# Interface mutations in a minibinder against a PqqD family protein

The target is a PqqD family protein from a Flavobacteriales bacterium, possibly a single domain of the full protein. Its binding site spans several β-strands and an adjoining helical surface.

Target sequence: MAESRFVISKDCVAEKLDDELIVLNLSTGMYHQLNAIGVIIWGEIQRSNPSLQELIAELEQQFDVTDLDRDVREFVEDLLERDIIFKR

Starting minibinder, 91 residues: MKKKKIKDIEELGKLEKEGDKYILIVYVPEDIDPEILKKYSPEEIEELENGDVKDILEVIREAVKAIIKILNRNGIDVSKENIIVIIEELQ

A model of the two together, with the target as the first chain:
Amino acid sequence: MAESRFVISKDCVAEKLDDELIVLNLSTGMYHQLNAIGVIIWGEIQRSNPSLQELIAELEQQFDVTDLDRDVREFVEDLLERDIIFKR
Amino acid sequence: MKKKKIKDIEELGKLEKEGDKYILIVYVPEDIDPEILKKYSPEEIEELENGDVKDILEVIREAVKAIIKILNRNGIDVSKENIIVIIEELQ
């Protein structure tokens, strides 16, 4: 209800290059390079359309760490700013 | 003191359409002079012995290949004959 969920824009298409990802946003014309960490976060967003808290919790569990909130939030904000993901 | 943060996403470039051609703008970091990169043809790149220049040009070549592959998979028919690659400094 209060927590938005993230979806990858239908205008974004991707090609994997080694352990990185090239993402072309057809609506903006921009293309981007995601490093290996970004690819992992991208993959989880694609898989589960998570809320921010679900995404943070999943990544903290996957990597057996705490305190990812700031880093994940900043990455999600970067994706939102570039129209690569949207809140639903 | 915080270390400089490594970004997990970077702007690699921009795609534009001009008539029946595609213009693929590739950004390079400010500490690399684009004029150095513009002096080499694909054939000259393969013969280079300067590893730093060759590595940068190969990264650009692989990025262009990836974008062409993406476009073709999505029904946008591009080839080396209808694409123009332009190198610019990252803005």

Binder strand 1 pairs with the target backbone from G29 to Q33, and the preceding loop meets target N35, I37 and F75. Binder helix 2 lies across target V13, E15, I22 and L24. Every binding outcome is a prediction drawn from a modelled interface; neither structures nor outcomes are measured. Mutations are always in the binder, and each design is compared with the current lead, initially the starting sequence.

## Strand 1, helix 2 and their surroundings

The first design combines L15→D and A66→V. Binder L15 rests against target L24 and shares a backbone hydrogen bond with target G29, while binder A66 touches target E15 and I22. For this variant, predicted binding strength shrinks sharply, and no reliable bound arrangement emerges. A carboxylate in a nonpolar site or a branched side chain crowding the helix could be responsible.

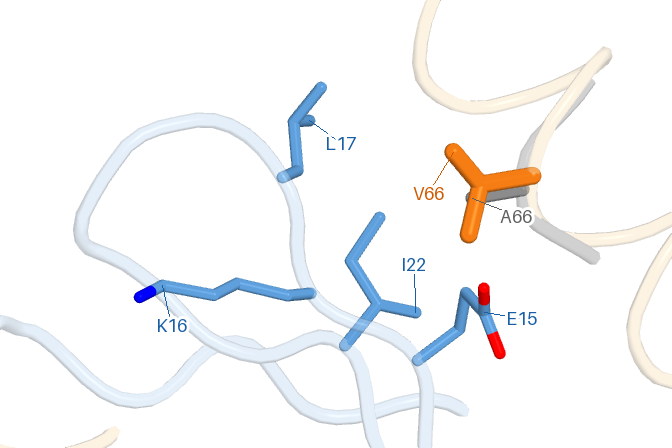
A66→V near target E15, K16, L17 and I22, with the old side chain in gray, the new one in orange and target residues in blue. These views use one predicted model apiece and draw its polar contacts as dashes; some don't hold up in repeat predictions, and the text doesn't count them.

I32→V shortens a loop residue that has no persistent target contact. With this mutation, binding is expected to stay level with the current lead, which is retained. Valine also makes no lasting contact, which probably explains the tolerance, although binder E11 now touches target H32.

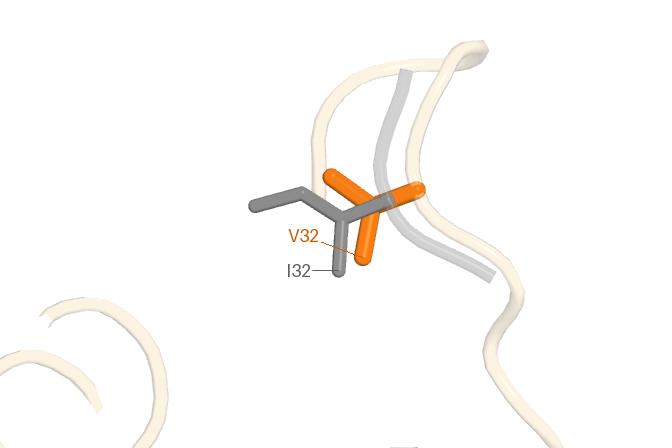
I32→V, with no target residue near enough to be drawn.

E11→I changes a strand 1 residue lying against target M30, and the accompanying V26→I enlarges a strand 2 residue that grazes target Y31. In short, the prediction is much worse. The binder cannot be placed with confidence, so contacts offer no explanation and neither mutation can be singled out.

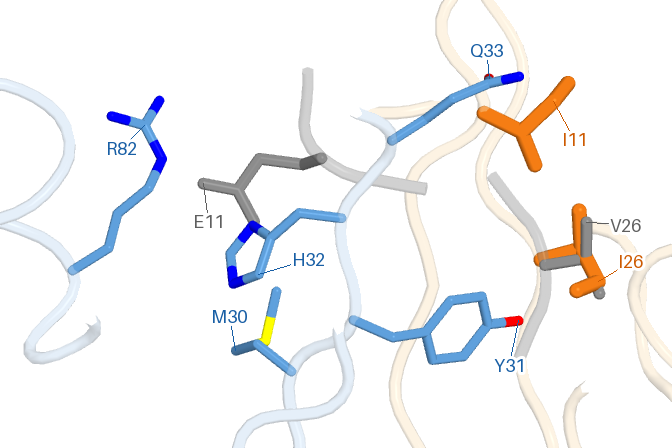
E11→I and V26→I laid onto the earlier design's pose, with target M30, Y31, H32, Q33 and R82.

## The charged flank of helix 2

K69→R replaces a lysine that lies against target E15 and forms a salt bridge with it. Versus the current lead, the variant is predicted to bind about equally well, and it is not adopted. Arginine keeps the bridge without the packing, suggesting that the exact shape of this side chain matters little.

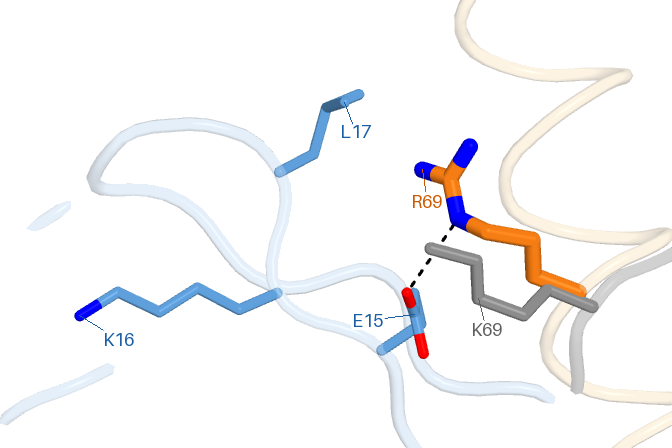
K69→R beside target E15, K16 and L17.

R73→K makes the reverse exchange at another salt bridge to target E15. The computed effect on binding has no clear direction, and the current lead stands. Lysine preserves the bridge, and binder E11 gains contact with target H32. Either cation appears adequate here.

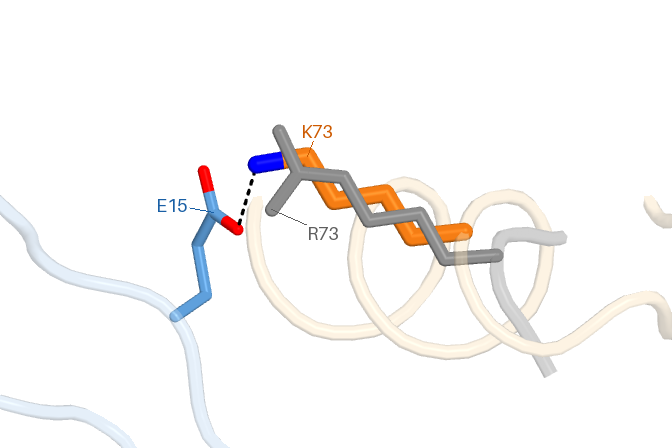
R73→K beside target E15.

## Target Y31 and the surrounding sheet

L12→H alters a residue that pairs with the backbone of target Y31 and nestles against target Y31, H32 and Q33. For this variant, modelled binding strength falls steeply. Histidine retains all these contacts, so they do not explain the loss. One possibility is that partly burying a polar imidazole carries a desolvation cost that leucine avoids.

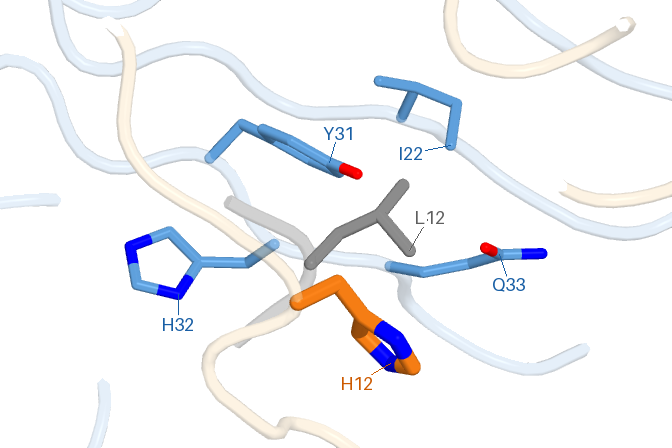
L12→H among target I22, Y31, H32 and Q33.

G13→I adds a side chain to a glycine that also hydrogen-bonds to the backbone of target Y31. Once it is introduced, binding is expected to decrease greatly relative to the current lead. No dependable complex is obtained. The paired strands may leave too little room for a bulky side chain at this position.

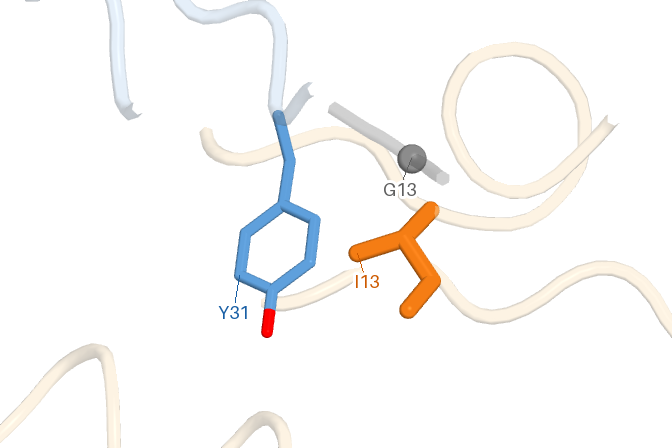
G13→I next to target Y31.

The next design joins E62→L and I67→R in helix 2, where the glutamate touches target L17 and the isoleucine touches target I22 and Y31. In a word, predicted binding is worse. Binder L62 has no stable contact, while R67 lies against target Y31 and forms a hydrogen bond with it involving the backbone. Binder I9 gains target L79, but binder I25 loses its hydrogen bond to target Y31, and binder A66 and I70 part from target I22 and V13, respectively. A charge in this nonpolar cluster may displace the helix, although E62→L could also contribute.

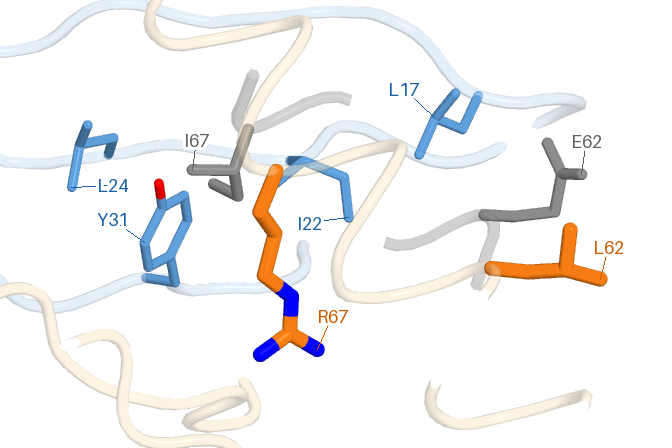
I67→R and E62→L with target L17, I22, L24 and Y31.

K69→N substitutes a short, neutral amide for the lysine paired with target E15. Against the current lead, it is predicted to bind about as well, and lysine is kept. Asparagine only brushes target E15. This salt bridge therefore seems dispensable, perhaps because binder R73 still offers a countercharge.

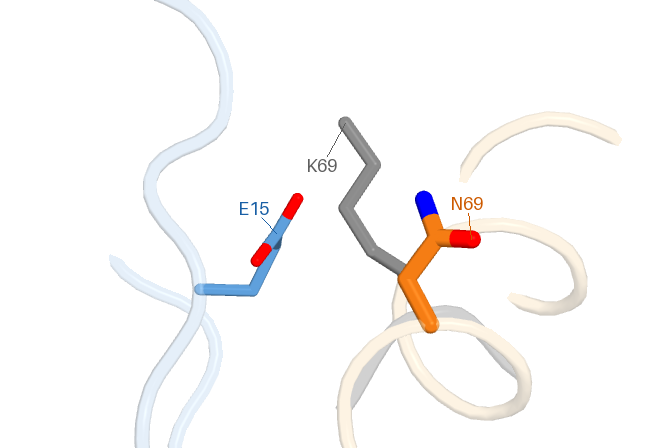
K69→N beside target E15.

L15→M puts a flexible nonpolar chain in place of the leucine that contacts target L24 and G29. Predicted binding moves neither up nor down appreciably, leaving the current lead in place. The backbone bond to target G29 survives, but packing against target L24 does not. Binder L24 and A66 also lose contact with target Y31 and I22, respectively. Strand pairing may matter more here than the precise fit of leucine.

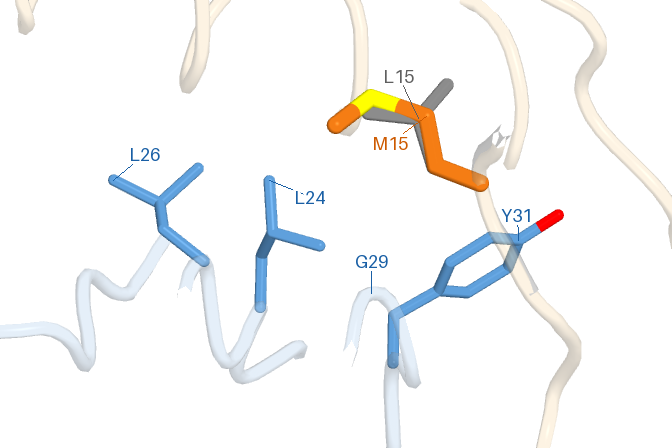
L15→M near target L24, L26, G29 and Y31.

## The loop before strand 1

I6→S and D8→K are introduced together. Binder I6 only skims target N35, whereas D8 hydrogen-bonds to it, both between backbones and through a side chain, and touches target N35, I37 and F75. For this variant, predicted binding strength grows, and it becomes the current lead, carrying both mutations forward.

Binder S6 meets target D78 through packing and a backbone hydrogen bond. Binder K8 gives up the side-chain bond to target N35, keeps the other contacts and also reaches target I41, while binder E11 gains target H32. The long lysine may cover the nonpolar surface better, and its charge may suit nearby target D71 and D78, but the two mutations' contributions are not separated.

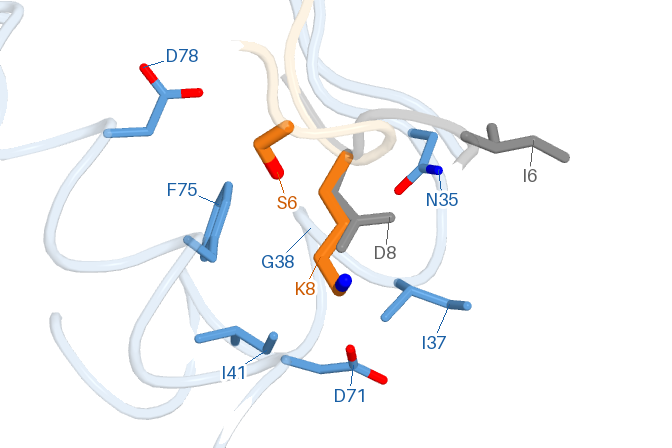
D8→K and I6→S with target N35, I37, G38, I41, D71, F75 and D78.

## The paired strand and the inner face of helix 2

L12→F places an aromatic ring where leucine contacts target Y31, H32 and Q33. With this change, binding is expected to decrease relative to the current lead. Phenylalanine keeps those contacts and adds target I22, and binder I9 and I70 gain target R82 and I22, respectively. However, binder S6 releases target D78, and binder L24 leaves target Y31. The ring may fit only by shifting its surroundings; together with the histidine result, this suggests a preference for leucine's aliphatic shape.

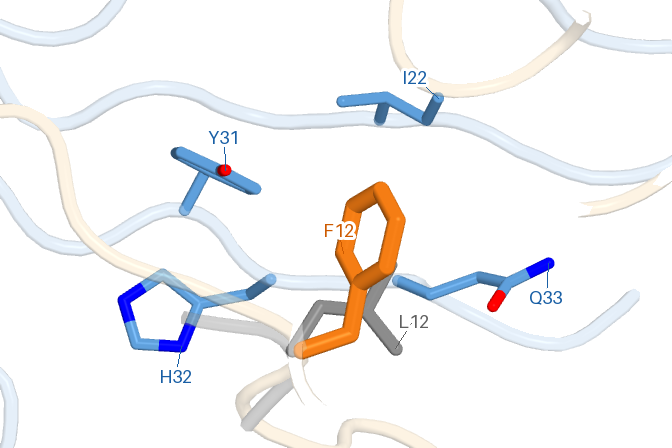
L12→F among target I22, Y31, H32 and Q33.

G13→E and I25→L alter two residues that each make a backbone hydrogen bond with target Y31. Put briefly, the computed outcome is far worse, and the binding geometry is uncertain. Crowding at binder position 13 would agree with the G13→I result, although an effect of I25→L cannot be excluded.

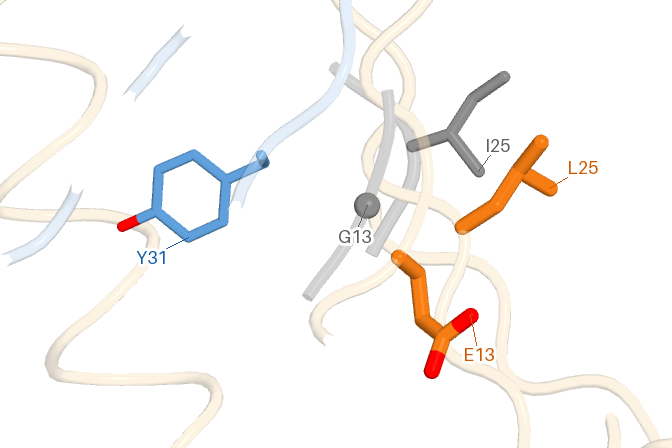
G13→E and I25→L around target Y31.

I70→R replaces an isoleucine seated among target V13, A14, E15 and L24. Versus the current lead, the variant is predicted to bind much more weakly. Arginine forms a salt bridge with target E15 but retains packing only with target V13. Binder S6 loses target D78 and binder L15 loses target L24, while binder I9 reaches target R82 and binder E11 hydrogen-bonds to target H32. Another ion pair apparently cannot replace nonpolar coverage of this patch.

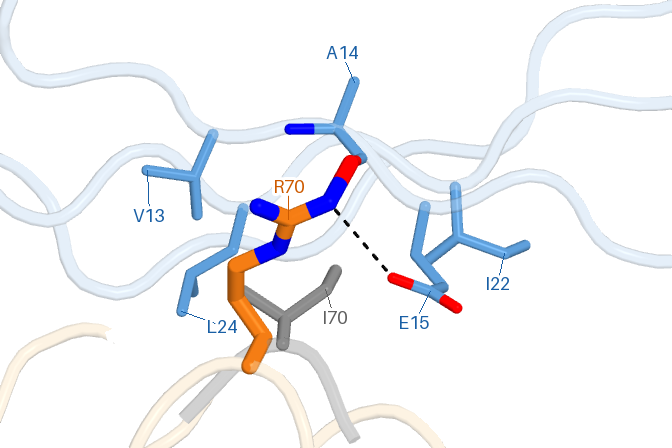
I70→R with target V13, A14, E15, I22 and L24.

E10→I is combined with G13→I, at positions that pair with the backbones of target Q33 and Y31, respectively. The predicted direction for binding is steeply downward, with no trustworthy placement of the binder. G13→I causes a large loss by itself in the starting background, so little can be inferred about E10→I.

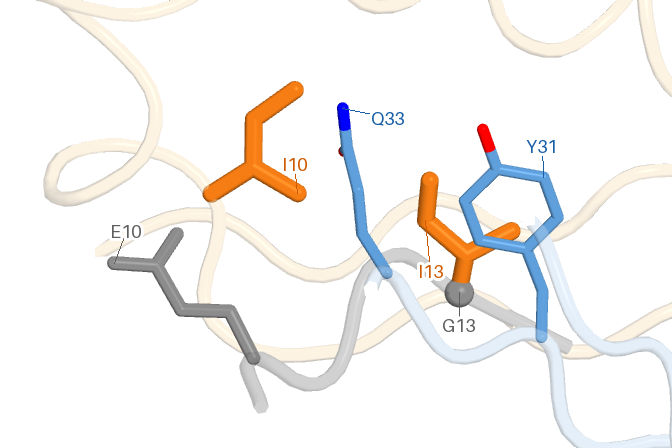
G13→I and E10→I with target Y31 and Q33.

A63→I enlarges a helix 2 alanine that makes no consistent target contact. For this variant, modelled binding strength rises, and it becomes the current lead. Isoleucine reaches target Y31, and binder L12 now touches target I22, although binder S6 no longer packs against target D78. The larger side chain probably fills spare space beside the tyrosine, extending the nonpolar cluster without adding a charge.

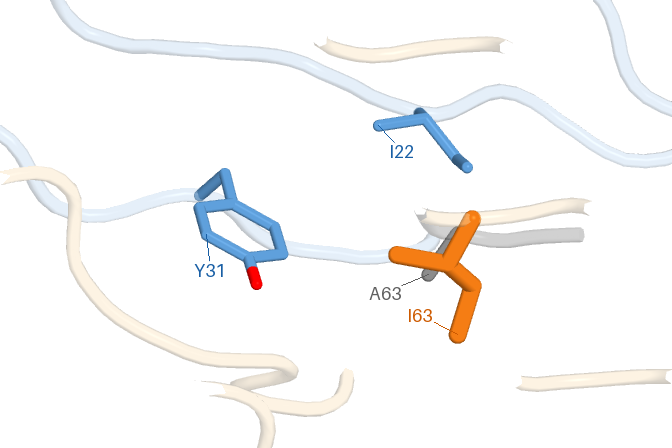
A63→I near target I22 and Y31.

E11→P is paired with N82→D. Binder E11 touches target M30 and H32 and forms a salt bridge with target R82, whereas binder N82 sits in a loop without lasting target contact. With both mutations, binding is expected to remain level with the current lead, and neither is adopted. Proline keeps only the contact with target H32, and binder L71 loses target L24. Proline may be tolerated because the backbone bonds to the target come from neighbouring residues.

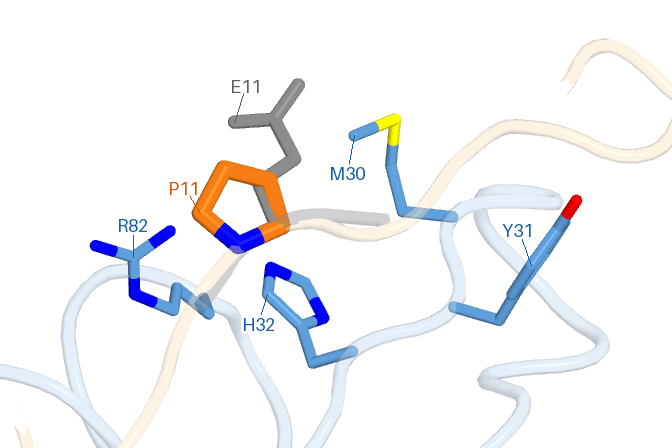
E11→P near target M30, Y31, H32 and R82.

## The interface as a whole

The best design carries I6→S, D8→K and A63→I. It is predicted to bind far better than the starting design, and its interface is modelled with confidence.

Final sequence: MKKKKSKKIEELGKLEKEGDKYILIVYVPEDIDPEILKKYSPEEIEELENGDVKDILEVIREIVKAIIKILNRNGIDVSKENIIVIIEELQ

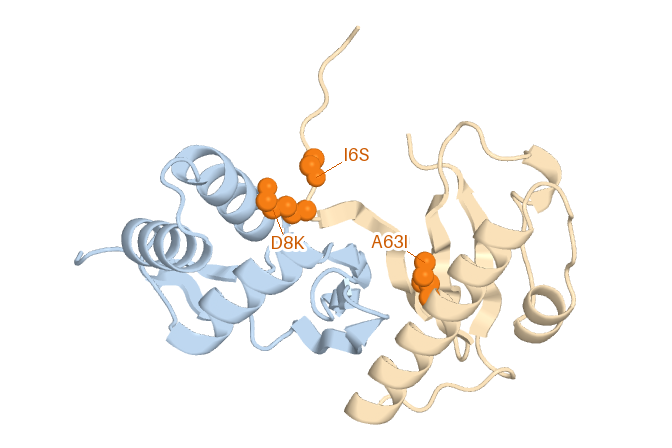
The final complex, with the target in pale blue, the binder in pale orange and side chains that differ from the start as orange spheres.

The predictions favor a binder whose backbone at positions 8, 10, 12, 13 and 15 pairs with the target segment from G29 to N35. Within this stretch, they favor leucine over histidine or phenylalanine at 12 and glycine at 13, and they accept leucine or methionine at 15. Serine at 6 and lysine at 8 are favored as a pair, although only the lysine keeps steady contacts in the final model. Binder I9 lies against target L34 and F75 but is untested.

On helix 2, the predictions favor isoleucine at 63 against target Y31, at 70 against target V13 and L24, and probably at 67. The flank facing target E15 is more permissive, accepting lysine, arginine or asparagine at binder position 69 and either cation at 73. The models disfavor bulk at binder position 13, the tested rings at 12 and arginine at 70. Charges at 15 and 67, and E11→I together with V26→I, also warrant caution, though that evidence comes only from double mutations.